# Designing a nanobody against a Methylobacterium DUF3574 protein

The target is a DUF3574 domain-containing protein from an unclassified Methylobacterium, and the sequence used here may be a single domain of it.

Target sequence: MKSEIYFGSDMGAGQSVSQQAWEEFLSEVVVPRFPAGLTLLEGLGRGLRSSGPLTRTRILIVIHPSAGDAQARLSEIEADYRKRFGSAGVFHIDQPVRIQQQQ

Starting nanobody: EVQLVESGGGLVQPGGSLRLSCAASGRTISKLVMGWFRQAPGKGRELVASISWRRGRIYYPDSVEGRFTISRDNAKRMVYLQMNSLRAEDTAVYYCAAFGFSLESGGYFYWGQGTQVTVSS

Computed backbone of the complex, before any changes:
């Protein structure tokens, strides 16, 4: 399973999620739940129904077994982000994947 | 490099209490979070408590909230886990951990050796 979580940075009223706040969130919430097997990307994005400017979007990518508690851990990460940053938006995609073994 | 040494594990009856200790040494870890993980037989490691070093922000999952308390002593560079109202499902190896992320330094994750906690009647 590949999970991609898109974290928006626009909190409204001219406020955005700062780099320091993002790094604190990663350290306190993300890293302890996925000590290995995570990838972080940054880009610019705009929500499906937004007509505003592109804003910084941070992306967490986790490849994990379909069985186990990875989805519950991802849900906790998303809930904490919403609690810290309000309306900054969180979008979660899951895709079945096959990992080709490297020799 | 950060070195972590746990102590305080053992055998305890259901409903009992234990206090785990973790001594941290090495480089300054001002951007690192301290935490406790546990691993039951046949399961992955799970976070049971964390505390931010600088701000002291604390987290517990629902499974232990109200029963476990993390604390720290900055003067002694110690982190503690007070475990009360222990249950059979709390049986696991408990690991102290130091972890964090910054763009300047990248990600960090350090583990202690683990200490066994066994809850049985």
């Amino acid at each position: 399973m590949k999970s991609e979580i898109y974290f928006g940075s626009d909190m409204g009223a001219g406020q955005s999620v700062s780099q320091q706040a993002w790094e604190e969130f990663l350290s306190e919430v993300v890293v302890p739940r996925f000590p290995a097997g995570l990838t972080l990307l940054e880009g610019l994005g705009r929500g499906l129904r937004s007509s505003g400017p592109l804003t910084r979007t941070r992306i967490l990518i986790v490849i994990h077994p379909s069985a186990g508690d990875a989805q519950a851990r991802l849900s906790e990460i998303e809930a904490d982000y919403r609690k810290r940053f309000g309306s900054a938006g969180v979008f979660h995609i899951d895709q079945p994947v096959r990992i080709q073994q490297q020799q | 490099e950060v070195q972590l040494v746990e102590s305080g594990g053992g055998l305890v009856q259901p409903g009992g209490s234990l206090r785990l200790s973790c001594a941290a040494s090495g480089r300054t870890i001002s951007k690192l979070v301290m935490g406790w993980f546990r691993q039951a037989p046949g399961k992955g490691r799970e976070l049971v408590a964390s505390i931010s070093w600088r701000r002291g922000r604390i987290y517990y999952p629902d499974s232990v909230e109200g029963r476990f308390t993390i604390s720290r002593d900055n003067a002694k560079r110690m982190v503690y886990l007070q475990m009360n109202s222990l249950r059979a499902e709390d049986t696991a190896v408990y690991y102290c951990a130091a972890f964090g992320f910054s763009l300047e330094s990248g990600g960090y994750f350090y583990w202690g050796q683990g200490t066994q906690v066994t809850v049985s009647s």

The site is largely helical. The target presents acidic Glu23, Glu24 and Glu28 around Ser27, with nonpolar Leu26, Val31 and Pro32 alongside. Nearby lie Arg33 and Glu76, Pro35 in a loop and Leu40 in a strand.

All structures and outcomes here are expectations from a structure prediction model, and real binding may differ. Each round makes substitutions in the best nanobody so far, called the reference. Numbering is sequential along each chain and follows no antibody scheme.

## Round 1: Ser50Thr, Ser52Leu and Phe99Tyr

What happens when Ser50Thr and Ser52Leu in CDR2 join Phe99Tyr in CDR3? The combination is predicted to be harmful, and the starting design remains the reference.

In the reference, Ser50 only grazes the target's Glu28, Ser52 hydrogen-bonds to it, and Phe99 rests on the target's Val31 and Pro32. The variant cannot be placed with confidence. Leucine has no hydroxyl for that bond, but any of the substitutions could be responsible.

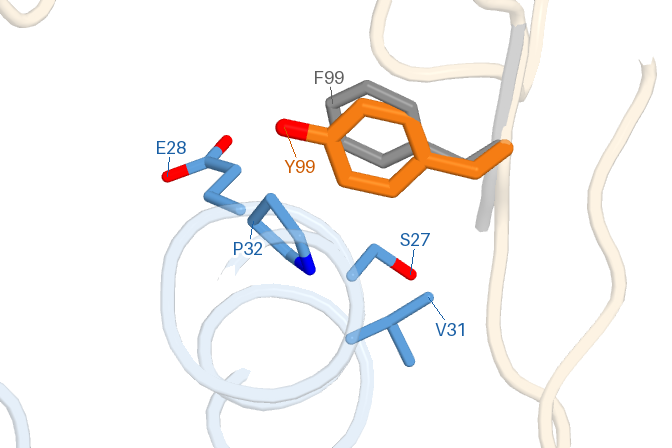
Phe99Tyr laid onto the earlier pose near Glu28, Val31 and Pro32, with the old side chain gray, the new one orange and target residues blue. In every panel, a dashed line is a polar contact in that particular model; the text counts only contacts that most of the models share.

## Round 2: Phe101Asp

How does Phe101Asp in CDR3 fare? By the model, this variant is far less likely to bind.

Phe101 lies against the target's Glu23, Leu26 and Leu40, with a backbone hydrogen bond to Ser27. With aspartate, no reliable pose emerges. A short, negative side chain probably suits neither the leucines nor the neighboring glutamate.

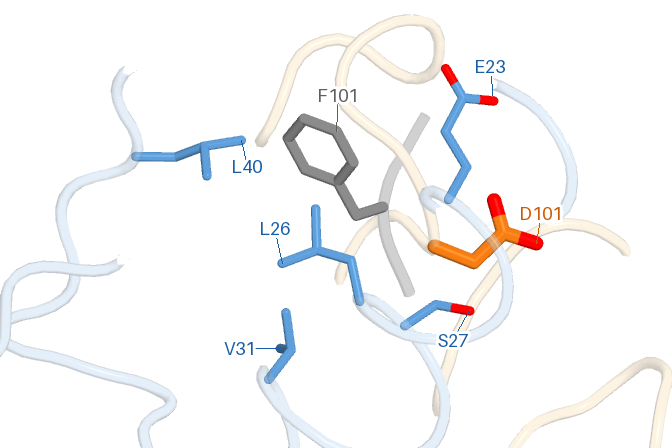
Phe101Asp near the target's Glu23, Leu26, Ser27 and Leu40.

## Round 3: Gly100Ser and Phe101Tyr

What about Gly100Ser together with Phe101Tyr in CDR3? The pair is predicted to be harmless but no real gain, so it is not kept.

Tyr101 retains the backbone bond to the target's Ser27 and packs against Leu26 and Leu40, trading Glu23 for Val31. Ser100, like the glycine, only brushes Ser27. Keeping an aromatic ring at 101 plausibly preserves the fit.

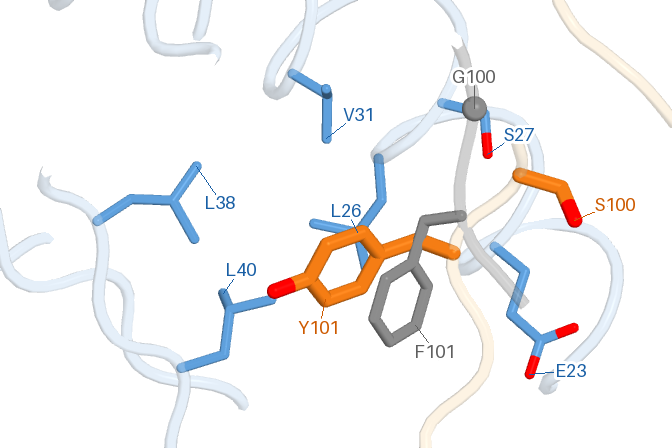
Gly100Ser and Phe101Tyr near the target's Leu26, Ser27, Val31 and Leu40.

## Round 4: Val33Tyr and Arg57Asp

Where do Val33Tyr in CDR1 and Arg57Asp in CDR2 lead? They give a nanobody that is less likely to bind, by the model.

Val33 sits against the target's Ser27 and Glu28. Arg57 forms a salt bridge with Glu28, although it also lies near the target's positive Arg84. The variant's pose is uncertain. Tyrosine may crowd the helix, or aspartate may repel Glu28; this round cannot separate the two.

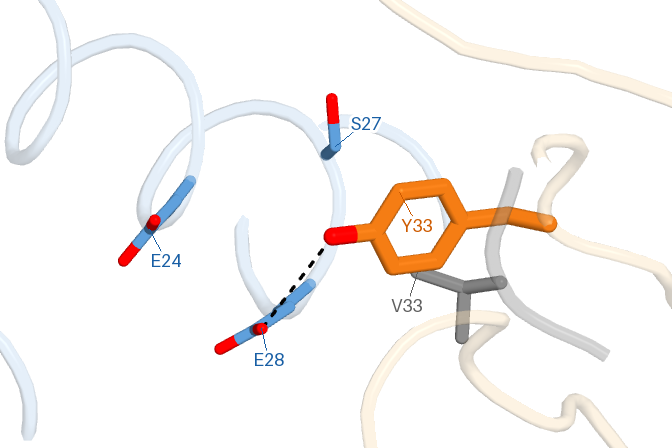
Val33Tyr near the target's Glu24, Ser27 and Glu28.

## Round 5: Phe109Trp

What does Phe109Trp do in CDR3? It is predicted to be helpful, and the variant becomes the reference.

Both rings contact the target's Val31 and Pro35, and the larger indole may cover this nonpolar patch more fully. Elsewhere, the nanobody's Phe37 moves from Pro32 to Pro35, its Ser50 meets Pro32, and its Arg57 loses the salt bridge to Glu28. The gain may therefore not be purely local.

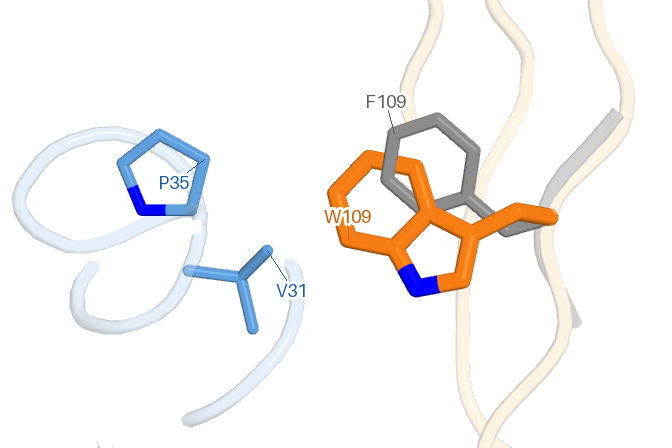
Phe109Trp near the target's Val31 and Pro35, with the old binder laid onto the new pose.

## Round 6: Ser102Thr and Leu103Arg

How do Ser102Thr and Leu103Arg affect CDR3? The model finds this variant more likely to bind, and both substitutions are carried forward.

Previously, Ser102 skimmed the target's Glu23 and Leu103 leaned on Gln19. Neither new side chain holds a consistent contact with the target, so the contacts do not explain the improvement.

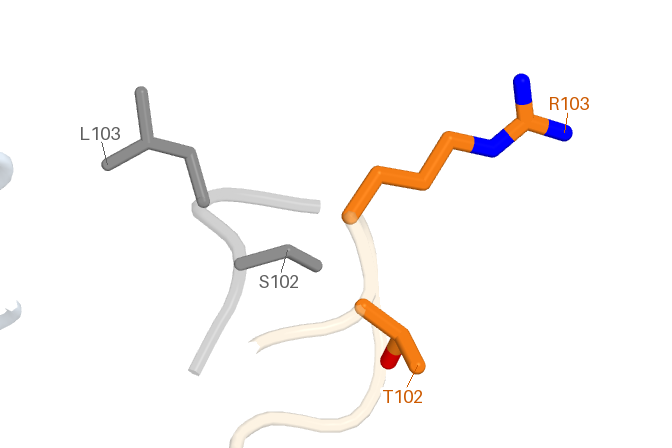
Ser102Thr and Leu103Arg, with the old binder laid onto the new pose and no target residue close enough to draw.

## Round 7: Arg55Gly

What follows from Arg55Gly in CDR2? This substitution is predicted to be very harmful.

In the reference, Arg55 forms salt bridges with the target's Glu24 and Glu28, despite the nearby like charge of Arg84. The glycine variant has no dependable pose. Removing a positive charge from this acidic face probably hurts, and glycine may also loosen the loop.

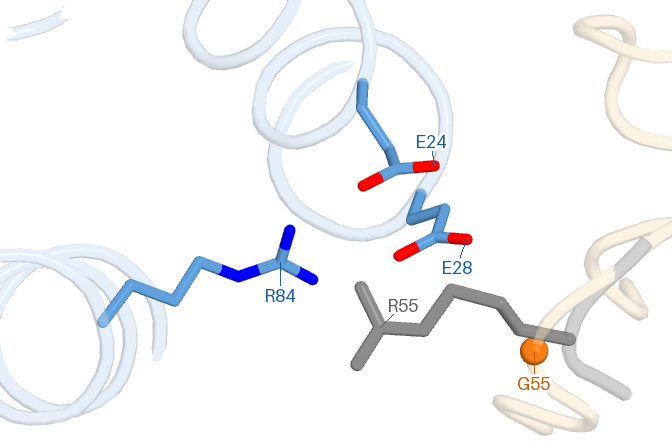
Arg55Gly laid onto the earlier pose near the target's Glu24, Glu28 and Arg84.

## Round 8: Phe101Tyr, Gly107Val and Trp109Phe

What comes of combining Phe101Tyr, Gly107Val and Trp109Phe in CDR3? The variant is far more likely to bind, by the model, and becomes the reference.

Phe101 had been touching the target's Glu23 and Leu26; Tyr101 adds Leu40 and a backbone bond to Ser27. Val107 packs against Val31 and Leu38, where glycine had no stable contact. Phe109 keeps Val31 and Pro35.

The pose also shifts. The nanobody's Phe37 regains Pro32, Trp53 meets Glu24, and Arg57 bridges to Glu28 again, while Arg55 gives up its salt bridges. Broader nonpolar packing is a plausible cause of the gain, but no single substitution can take the credit.

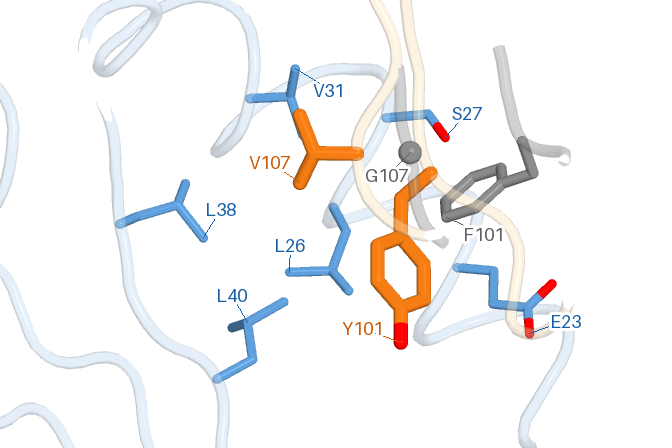
Phe101Tyr and Gly107Val near the target's Leu26, Val31, Leu38 and Leu40, with the old binder laid onto the new pose.

## Round 9: Tyr59Phe and Gly100Glu

How does the model judge Tyr59Phe in CDR2 with Gly100Glu in CDR3? It predicts the pair to be strongly harmful.

Tyr59 packs on the target's Arg33 and Glu76 and hydrogen-bonds to Glu76. Lacking the hydroxyl, Phe59 touches Pro32 and Arg33 instead. Glu100 hardly reaches Ser27, and the nanobody's Phe37 and Phe109 lose Pro32 and Val31, respectively. Either the missing bond or the added bulk and charge could be at fault.

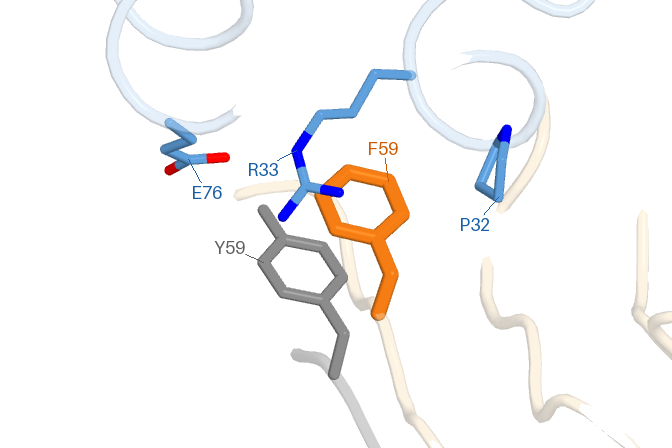
Tyr59Phe near the target's Pro32, Arg33 and Glu76.

## Round 10: Phe99Tyr and Arg103Leu

What is the effect of Phe99Tyr with Arg103Leu in CDR3? Binding becomes less likely, by the model.

Tyr99 touches the target's Val31 and Pro32, as phenylalanine does. In the current reference, Arg103 packs against and hydrogen-bonds to the target's Gln19, though it lies near positive Arg56. Leu103 retains only the backbone bond to Glu23. Losing Gln19 may matter, as may a new hydroxyl on a nonpolar patch.

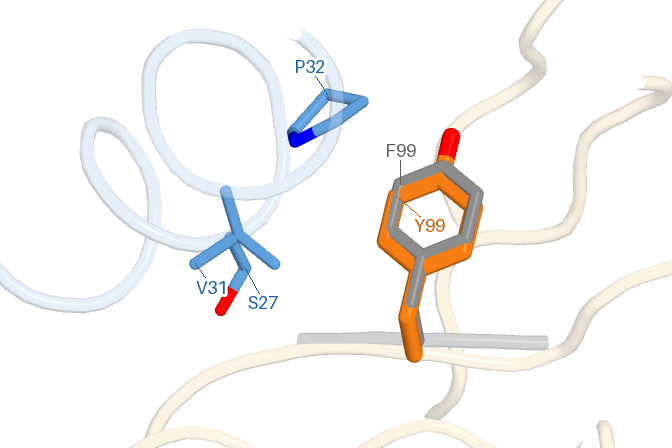
Phe99Tyr near the target's Ser27, Val31 and Pro32.

## Round 11: Val107Phe

And Val107Phe in CDR3, on its own? It is predicted to be harmful.

The ring keeps the target's Val31 and Leu38 and also reaches Leu40. However, the nanobody loses the Ser52 bond to Glu28, along with Phe37 packing on Pro35 and Trp53 on Glu24, and its Glu104 comes near the target's negative Glu23. The extra bulk seems to buy a local contact at the expense of the wider fit.

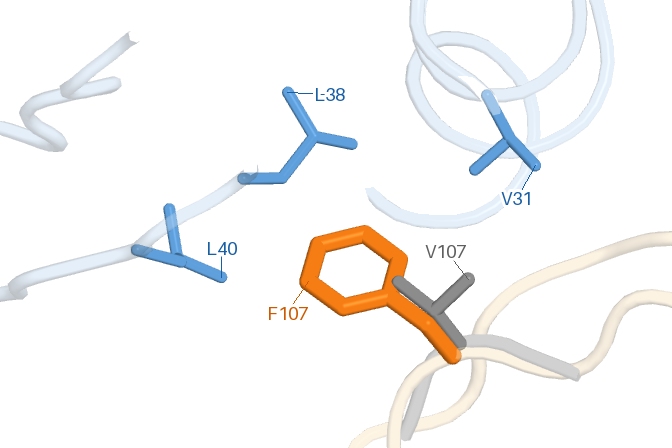
Val107Phe near the target's Val31, Leu38 and Leu40.

## Round 12: Tyr101Arg

What does Tyr101Arg bring to CDR3? The model rates this variant much less likely to bind.

Tyr101 spans the target's Glu23, Leu26 and Leu40, whereas the arginine variant yields no trustworthy pose. Arginine could in principle pair with Glu23. Since aspartate also fared badly here, the leucines appear to favor an uncharged ring over either charge.

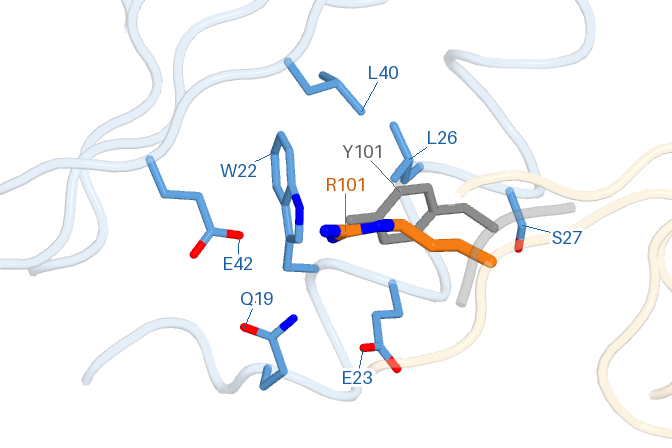
Tyr101Arg near the target's Glu23, Leu26, Leu40 and Glu42.

## Round 13: Tyr59Asn, Tyr101His and Thr102Val

How do Tyr59Asn in CDR2 and Tyr101His and Thr102Val in CDR3 work together? The set is predicted to be highly harmful.

The model cannot settle on a pose. Asparagine may be too short to reach the target's Glu76 as Tyr59 does, and histidine is smaller and more polar than the ring it replaces against Leu26 and Leu40. Thr102 made only glancing contact with Glu23. The individual effects remain unknown.

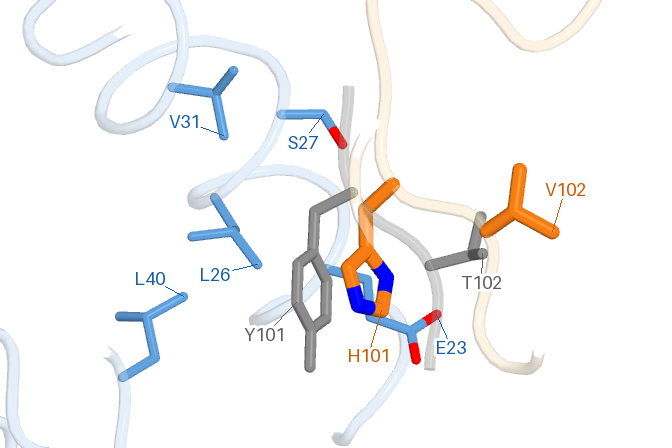
Tyr101His and Thr102Val near the target's Glu23, Leu26, Ser27 and Leu40.

## Round 14: Gly100Thr

What difference does Gly100Thr make in CDR3? It leaves the nanobody far less likely to bind, by the model.

Glycine only grazes the target's Ser27 and Val31, while threonine hydrogen-bonds to Ser27. Yet the nanobody's Phe37 leaves Pro32, Trp53 leaves Glu24, and Arg57 loses its Glu28 salt bridge, although Arg55 gains one with Glu24. Serine was tolerated in an earlier pairing, so this position may simply have no room for anything larger.

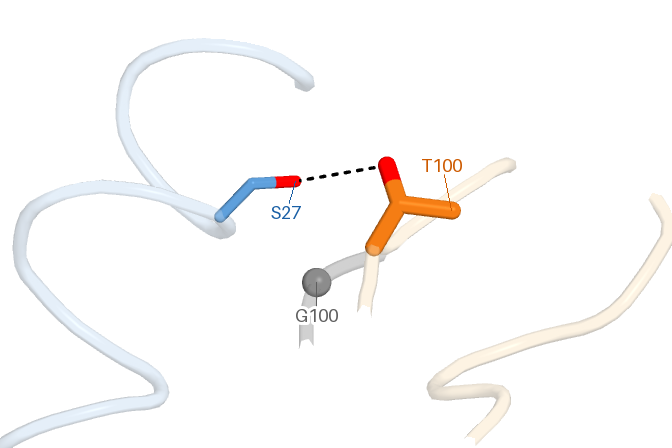
Gly100Thr beside the target's Ser27.

## Round 15: Ser52Arg and Tyr101Lys

What happens with Ser52Arg in CDR2 and Tyr101Lys in CDR3? Together they are predicted to be very harmful.

Arg52 replaces the hydrogen bond to the target's Glu28 with a salt bridge. Lys101 keeps Glu23, Leu26 and the backbone bond to Ser27 but loses Leu40. The nanobody's Trp53 and Arg54 also let go of Glu24. The result fits the poor showing of charges at 101, though a bulky Arg52 may contribute.

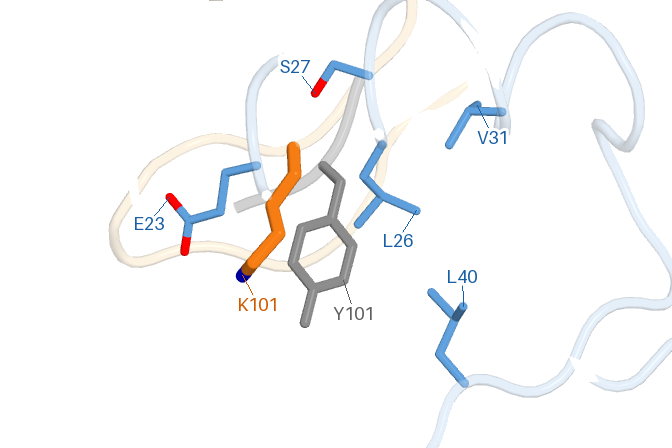
Tyr101Lys near the target's Glu23, Leu26, Ser27 and Leu40.

## Round 16: Phe99Val

How does Phe99Val in CDR3 compare with the reference? By the model, it is less likely to bind.

Phenylalanine covers the target's Val31 and Pro32, but valine touches only Val31. Both side chains are nonpolar, so the shorter reach is the likely explanation.

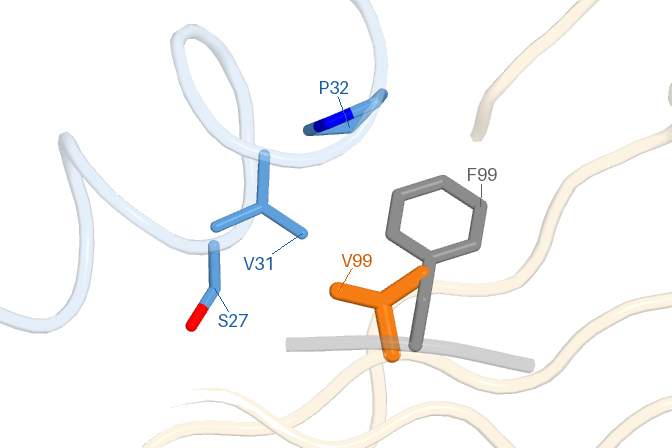
Phe99Val near the target's Ser27, Val31 and Pro32.

## The resulting design

The best design is the reference from round 8. It differs from the start by Phe101Tyr, Ser102Thr, Leu103Arg and Gly107Val. By the model, it is far more likely to bind than the starting nanobody, and its predicted interface is confident.

Final nanobody: EVQLVESGGGLVQPGGSLRLSCAASGRTISKLVMGWFRQAPGKGRELVASISWRRGRIYYPDSVEGRFTISRDNAKRMVYLQMNSLRAEDTAVYYCAAFGYTRESGVYFYWGQGTQVTVSS

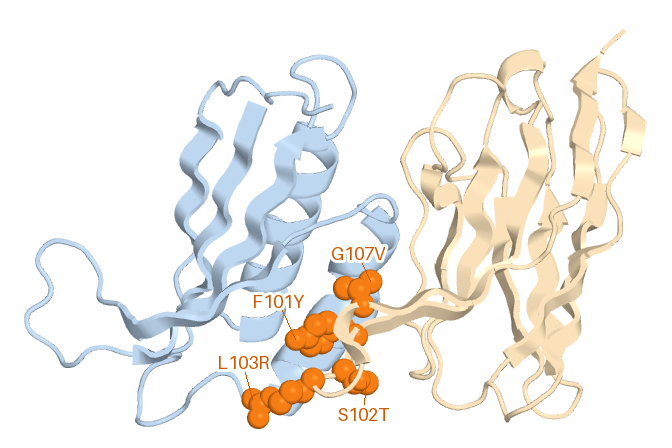
The final complex, with the target pale blue, the binder pale orange and the side chains that differ from the start as orange spheres.

## What this target wants from a binder

The predictions favor well-fitted nonpolar coverage of the target's Leu26, Val31, Pro32, Pro35, Leu38 and Leu40. In CDR3, that means tyrosine or phenylalanine at 101, phenylalanine at 99, a compact valine at 107 and an aromatic ring at 109. The framework residues Phe37, Leu47 and Trp111 complete the packing on the prolines.

Around this patch, the favored design uses polar and positive side chains. Its Ser52 and Arg57 engage the target's Glu28, Arg54 pairs with Glu24, Tyr59 bonds to Glu76, and Arg103 reaches Gln19. None of these was tested alone. Arg55 was, and it mattered in an earlier pose.

The predictions argue against a charge at the nanobody's position 101, anything larger than serine at 100, a bulky ring at 107, a short side chain at 99 and glycine at 55. They favor preserving the fit of the whole interface over adding a contact that displaces others.